# Editing a nanobody against aspartate 1-decarboxylase

The target is aspartate 1-decarboxylase: MLMNMLRSLLKSKIHRATVTGGDVNYIGSITIDKKLMDLVDLWSGEEVLVVDNTNGERLVTYAIEGEENSGVIFMNGAAAHKIKKGDSITIIAFAQSETRIKSKVILVGKDNKFVNFLGE

The starting nanobody, numbered sequentially along its chain: QVQLQESGGGLVQAGGSLRLSCAASGTIFRGSQMGWYRQAPGKEREFVAAIKRSGNIAYADSVKGRFTISRDNAKNTVYLQMNSLKPEDTAVYYCAVTEQPPGTDILTYYWGQGTQVTVSS

Modelled complex:
């Protein structure tokens, strides 16, 4: 039964990050610098859509924490077949909500350092 | 055009505190980010802190826990409360307003003239 409409809403976005490596033999996930995860309210284990701005591929995986302030963005497992070191990617998480939420969206730059919050 | 006026810099002993202020005139965009950057002699300008009108905040690691950024949207003013100051915080501090056209990741920065902060040991 629907009381209010439950919507899948943008919650977290890391825009134009650069992939720093990958290994097809690791357990599937994406390793993300913890500083970036904290800035966008993304938790370890959270489902993410990864969009490759370089080659147009997109896939779903889950985030795990990388070393804080390292700039790491590492493709673990099967995702490494499609998304390669040096690619520009966007990492997106959604939340289910009956009401509007405030998303946290960041642009990153050289070495995957924070540049700016995007959006409102 | 946005014009920015910083104030609150000065000389302080290590362990002391300062509060920087920056008033913006001219442009007040819903999505604007206000922030602080600093430049020590011989170094590149570095990010210190940023705040969105929405309340999203980011800090450089070197200042987290010691500095607090805040914003008065009615006065278009951003503040930087700097506590537990260290000699390595010595720099010219610049206020910035960043504008982002909706739907893009293109950024335009407007800079203040800077205010000197000197922390003596």
């Amino acid at each position: 039964m629907l009381m209010n409409m439950l919507r899948s809403l943008l919650k977290s976005k890391i825009h134009r990050a650069t992939v720093t490596g990958g290994d097809v033999n690791y357990i599937g996930s994406i390793t993300i610098d913890k500083k970036l995860m904290d800035l966008v309210d993304l938790w370890s284990g959270e489902e993410v859509l990864v969009v490759d701005n370089t080659n147009g591929e997109r896939l779903v995986t889950y985030a795990i924490e990388g070393e804080e302030n390292s700039g790491v963005i590492f493709m673990n497992g099967a995702a490494a077949h499609k998304i390669k070191k040096g690619d520009s990617i966007t990492i997106i998480a959604f939340a289910q909500s009956e009401t509007r939420i405030k998303s946290k969206v960041i642009l990153v730059g050289k070495d995957n350092k924070f540049v700016n919050f995007l959006g409102e | 055009q946005v014009q920015l006026q910083e104030s609150g810099g000065g000389l302080v002993q290590a362990g002391g505190s300062l509060r920087l202020s920056c008033a913006a005139s001219g442009t007040i965009f819903r999505g604007s980010q206000m922030g602080w950057y600093r430049q020590a002699p011989g170094k590149e300008r570095e990010f210190v802190a940023a705040i969105k009108r929405s309340g999203n905040i980011a800090y450089a690691d070197s200042v987290k826990g010691r500095f607090t950024i805040s914003r008065d949207n009615a006065k278009n003013t951003v503040y930087l409360q700097m506590n537990s100051l260290k000699p390595e915080d010595t720099a010219v501090y610049y206020c910035a307003v960043t504008e982002q056209p909706p739907g893009t990741d293109i950024l335009t920065y407007y800079w203040g003239q800077g205010t000197q902060v000197t922390v003596s040991s």

All structures and binding outcomes here are computed predictions, not measurements.

## Thr98Ser

Thr98Ser, in CDR3, is computed to be favorable relative to the starting design. Threonine packs against the target's Asn116, whereas serine hydrogen-bonds to it, as the binder's Tyr109 now does too. Shedding a methyl group may let the hydroxyl approach the amide more easily. This variant becomes the reference, the design that is edited next and used for comparison.

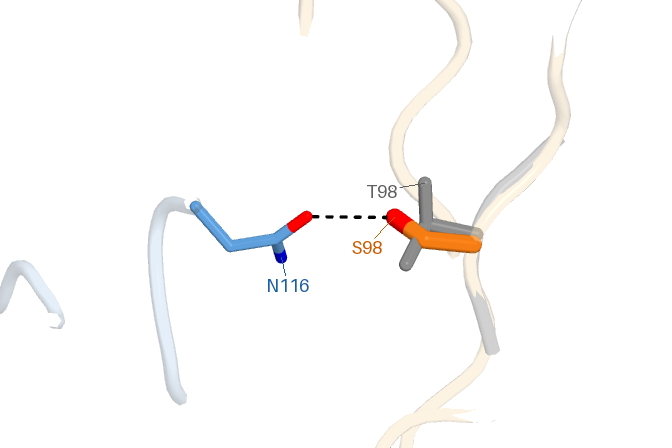
Thr98Ser beside the target's Asn116, with the old side chain gray, the new one orange and target residues blue. In every panel, a dashed line is a polar contact in that particular model; only those that persist from model to model count as bonds in the text.

## Lys52Arg

In CDR2, Lys52Arg is computed to be strongly unfavorable. The lysine lies against the target's Phe117 and Glu120 and hydrogen-bonds to the backbone of Gly119. Arginine keeps the charge, yet the variant has no reliable pose. Its broader tip may fit poorly among these particular neighbors, and the reference keeps lysine.

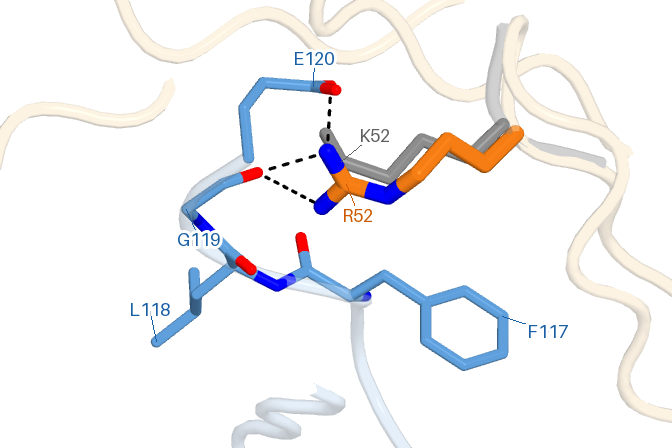
Lys52Arg with target residues Phe117 through Glu120.

## Lys52Pro, Ile57Leu, Tyr59Thr and Ser98Leu

Together, Lys52Pro, Ile57Leu, Tyr59Thr and Ser98Leu are computed to be highly unfavorable, and no dependable complex emerges. Proline cannot reproduce lysine's bond to the target's Gly119, nor leucine the serine's bond to Asn116. In CDR2, Ile57 only grazes the target, and Tyr59 bonds to the target's Lys35 through its backbone. No single edit can be blamed, and all are dropped.

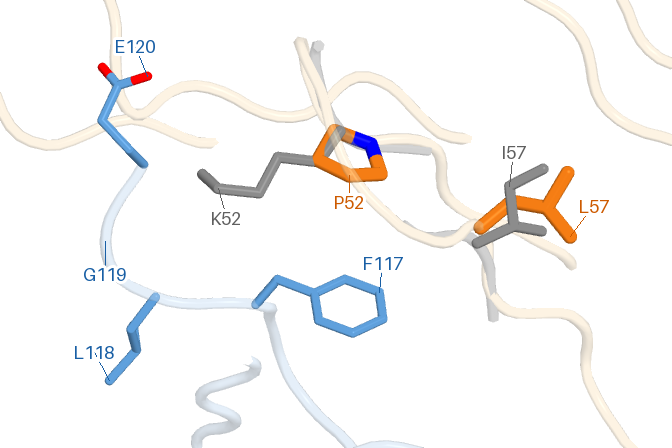
Lys52Pro and Ile57Leu, laid onto the reference pose, near target residues Phe117 through Glu120.

## Gly31Asn, Lys52Arg, Asn56Asp and Ile57Tyr

The combination of Gly31Asn, Lys52Arg, Asn56Asp and Ile57Tyr is computed to be favorable. In CDR2, Asp56 keeps asparagine's packing on the target's Phe117 and adds salt bridges to Lys102 and Lys104. Arg52 also rests on Phe117, giving up lysine's contact with Glu120 but bonding to the backbones of both Leu118 and Gly119. Positions 31, in CDR1, and 57 remain peripheral. Elsewhere, the binder's Ser54, Asp61 and Tyr109 lose their bonds to the target's Glu120, Lys35 and Asn116, respectively.

The new charge pairing is a plausible benefit, though no edit is isolated. Since Lys52Arg fares badly alone, its effect appears to depend on its neighbors. All four edits enter the reference.

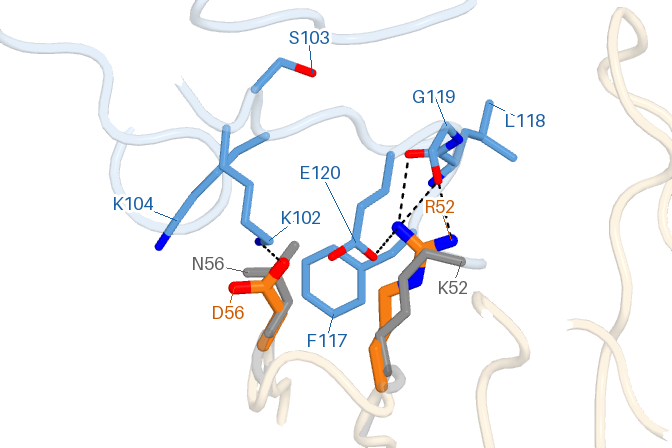
Lys52Arg and Asn56Asp with target residues Lys102 through Lys104 and Phe117 through Glu120.

## Asp56Leu

Asp56Leu is computed to be unfavorable. Leucine packs against the target's Phe117 and Lys104 but cannot form aspartate's salt bridges to the two lysines. Nonpolar contact seems an incomplete substitute for charge pairing, so aspartate stays.

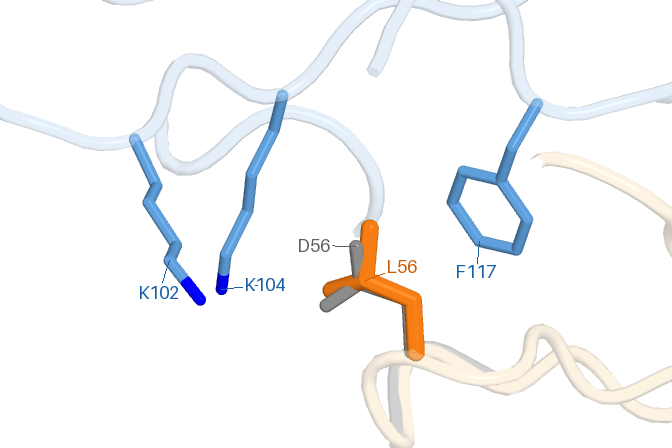
Asp56Leu beside the target's Lys102, Lys104 and Phe117.

## Ser98Lys

For Ser98Lys, the change is computed to be very unfavorable, with no trustworthy placement of the binder. Serine makes a short-reach hydrogen bond to the target's Asn116, and a long, charged side chain probably cannot fit the same space. The reference retains serine.

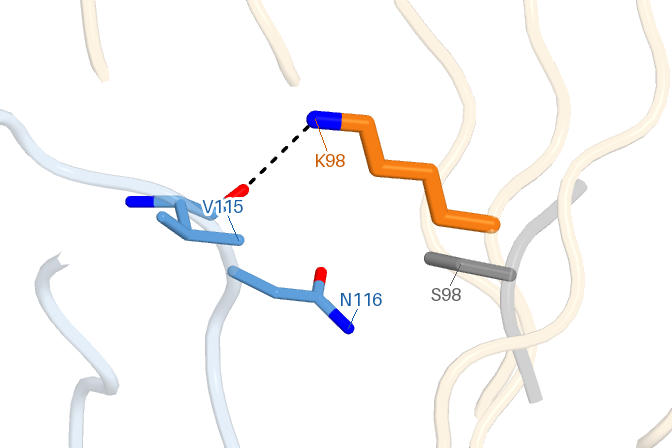
Ser98Lys near the target's Val115 and Asn116.

## Tyr109Ser

Tyr109Ser, in CDR3, is computed to be markedly unfavorable and is not kept. Tyrosine only brushes the target's Val115 and Asn116, and serine makes no lasting contact. Farther away, the binder's Asp105 loses its hydrogen bond and packing with the target's His15. This suggests that the ring helps hold CDR3 in shape.

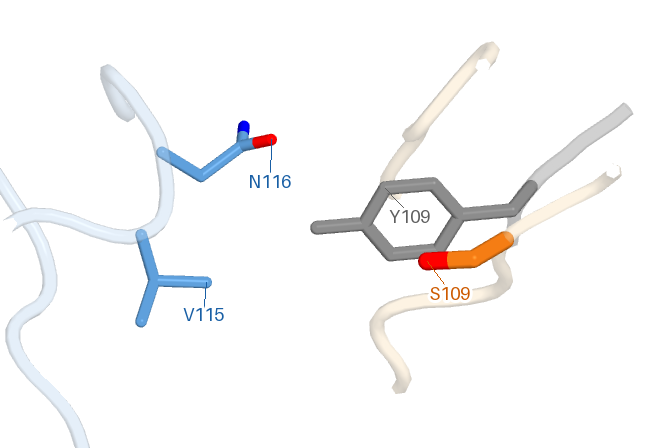
Tyr109Ser near the target's Val115 and Asn116.

## Asn31Tyr, Ala50Ile, Arg52Asp and Tyr59Lys

A variant carrying Asn31Tyr, Ala50Ile, Arg52Asp and Tyr59Lys is computed to be strongly unfavorable and finds no reliable pose. Aspartate cannot donate arginine's hydrogen bonds to the target's Leu118 and Gly119 backbone. Isoleucine adds bulk in CDR2, where Ala50 just reaches the target's Phe114. Asn31 and Tyr59 contribute only a light touch and a backbone bond, respectively. The effects cannot be separated, and the reference stands.

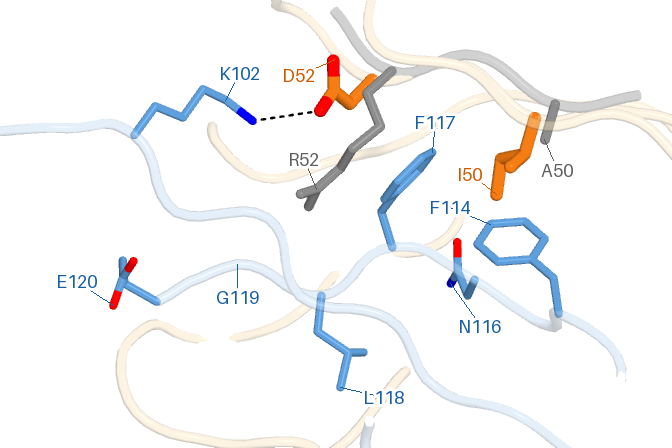
Arg52Asp and Ala50Ile with target residues including Phe114, Phe117, Leu118 and Gly119.

## Ser32Ala

Ser32Ala, in CDR1, is computed to be favorable. Neither side chain is in steady contact with the target. The binder's framework residue Asp61 regains its salt bridge to the target's Lys35, while Arg52 loses its bond to the target's Leu118. These shifts do not clearly explain the gain, which may be indirect. Alanine is carried into the new reference.

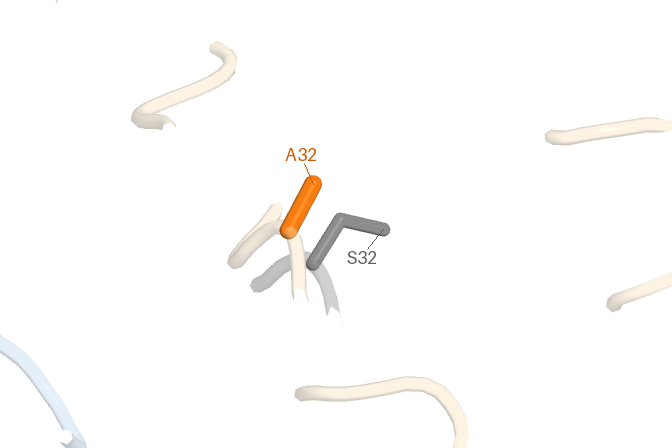
Ser32Ala, with no target residue close enough to be drawn.

## Tyr57Met, Ala58Asn, Ser98Val and Asp105Tyr

Made at once, Tyr57Met, Ala58Asn, Ser98Val and Asp105Tyr are computed to be highly unfavorable, leaving the pose uncertain. In the reference, Asp105 forms a salt bridge with the target's Arg16 and a hydrogen bond with His15, and tyrosine removes that charge. Asparagine puts a polar group where Ala58 of CDR2 nestles against the target's Phe114 and Phe117. Valine lacks Ser98's hydroxyl, while position 57 has little contact to lose. Several edits could be responsible, and none is kept.

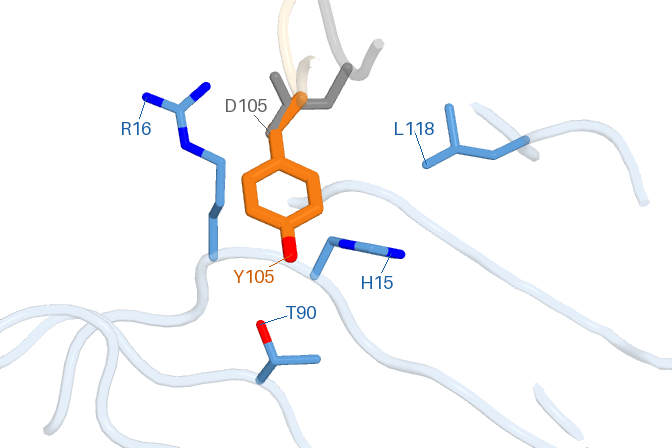
Asp105Tyr with the target's His15, Arg16, Thr90 and Leu118.

## Tyr109Gly

Tyr109Gly is computed to be very unfavorable. The tyrosine's faint contact with the target's Val115 disappears and, as with serine, the binder's Asp105 lets go of the target's His15. The binder's Leu107 also replaces Gln100 in packing against the target's Leu118. Both substitutions point to a supporting role for the ring within CDR3, and tyrosine remains.

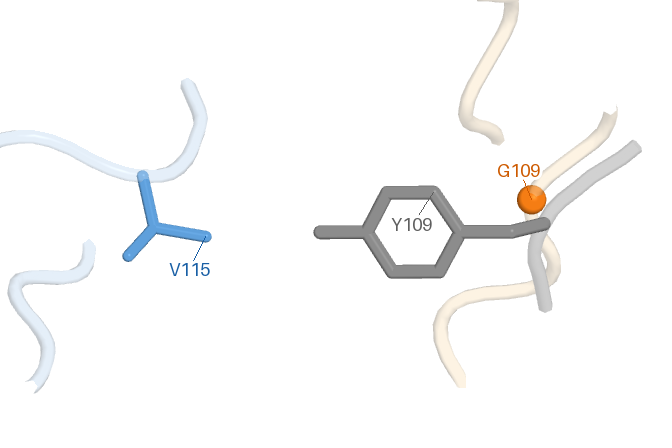
Tyr109Gly near the target's Val115.

## Asp56Gly

With Asp56Gly, the outcome is computed to be sharply unfavorable, and no dependable pose results. In the current reference, aspartate pairs with the target's Lys102 and packs on Phe117. Glycine offers neither charge nor side-chain packing and may loosen the loop, which could explain a larger penalty than leucine's. The edit is discarded.

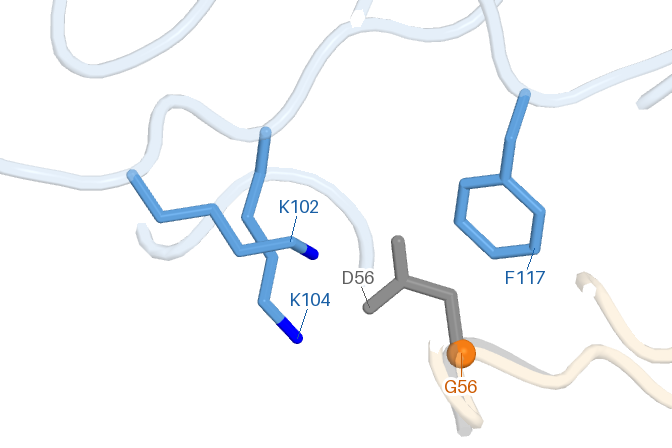
Asp56Gly, laid onto the reference pose, beside the target's Lys102, Lys104 and Phe117.

## Gln33Pro, Arg52Tyr, Ser54Asp and Tyr57Phe

The set Gln33Pro, Arg52Tyr, Ser54Asp and Tyr57Phe is computed to be strongly unfavorable, with no reliable complex. Gln33, in CDR1, packs on the target's Phe114 and hydrogen-bonds to Asn116 and the backbones of Val115 and Phe117. Proline cannot supply that network, and tyrosine may not reproduce Arg52's bond to the target's Gly119. Ser54 and Tyr57 sit at the margin. The cause is unresolved, and the reference is unchanged.

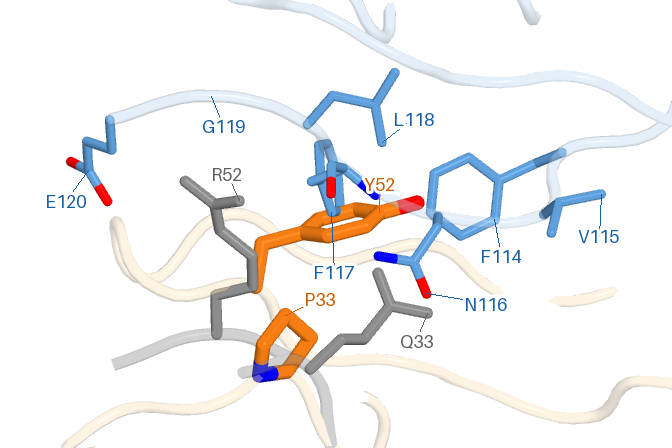
Arg52Tyr and Gln33Pro, laid onto the reference pose, along target residues Phe114 through Glu120.

## Arg52Lys, Ser54Asp, Ser98Val and Ile106Asp

Jointly, Arg52Lys, Ser54Asp, Ser98Val and Ile106Asp are computed to be markedly unfavorable. Asp54, in CDR2, gains a salt bridge to the target's Lys102. However, Lys52 packs on Phe117 without the bond to Gly119, and Val98 touches Asn116 without a hydrogen bond. The binder's Gln33 also loses contact with the target's Phe114 and its bond to Val115. Position 106, in CDR3, makes no lasting contact either way. The added charge pair seems unable to offset the losses, and these edits are set aside.

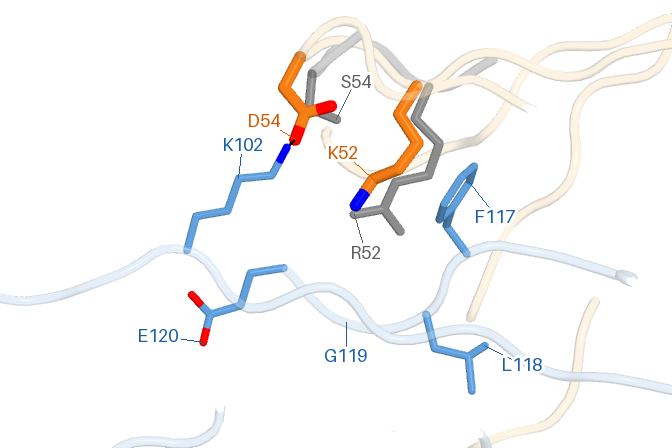
Arg52Lys and Ser54Asp with the target's Lys102 and Phe117 through Glu120.

## Asp56Arg

Asp56Arg is computed to be highly unfavorable, and the binder has no trustworthy pose. The edit replaces the acidic partner of the target's Lys102 with a bulky positive group, also close to Lys104. Repulsion is a likely cause, and aspartate is retained.

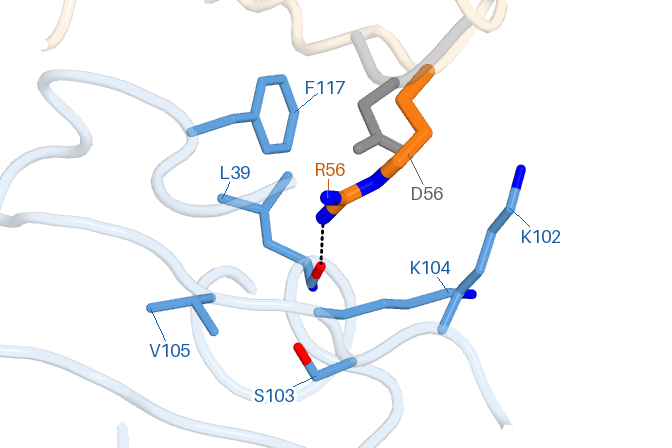
Asp56Arg among target residues including Leu39, Lys102, Lys104 and Phe117.

## The final design

The best design carries Gly31Asn, Ser32Ala, Lys52Arg, Asn56Asp, Ile57Tyr and Thr98Ser. It is computed to be far more favorable than the start, with a confidently predicted interface.

Its sequence is: QVQLQESGGGLVQAGGSLRLSCAASGTIFRNAQMGWYRQAPGKEREFVAAIRRSGDYAYADSVKGRFTISRDNAKNTVYLQMNSLKPEDTAVYYCAVSEQPPGTDILTYYWGQGTQVTVSS

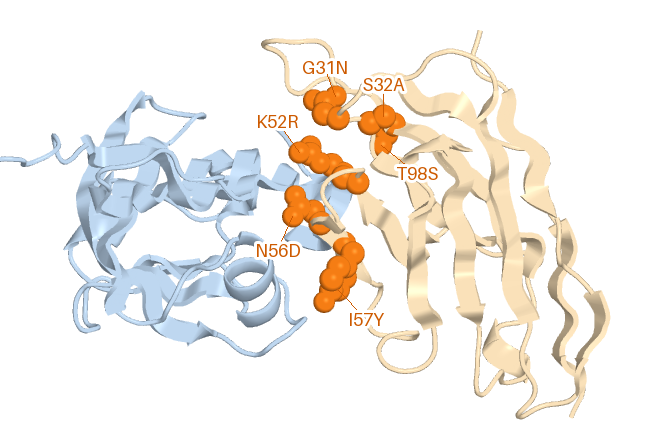
The final complex, with the target pale blue, the binder pale orange and side chains that differ from the start as orange spheres.

## What the predictions favor

The modelled interface centers on the target's Phe114 through Gly119. The binder's Phe47 and compact Ala58 supply nonpolar packing against Phe114, while its Gln33, Arg52 and Gln100 hydrogen-bond to the target's backbone. Arginine at 52 is favored only as part of the combination that introduced it. At binder position 98, the predictions favor a small hydroxyl side chain facing the target's Asn116.

Around this core, charges are complementary. The binder's Asp56 meets the target's Lys102, Asp105 meets Arg16 and His15, Asp61 meets Lys35, and Lys64 meets Glu68. Of these positions, only 56 is tested alone, and aspartate there outperforms leucine, glycine and arginine.

Residues with little or no target contact matter too: the predictions favor alanine over serine at binder position 32, and tyrosine at 109. They argue against shrinking that tyrosine, putting a long, charged side chain at 98, or removing or reversing the negative charge at 56.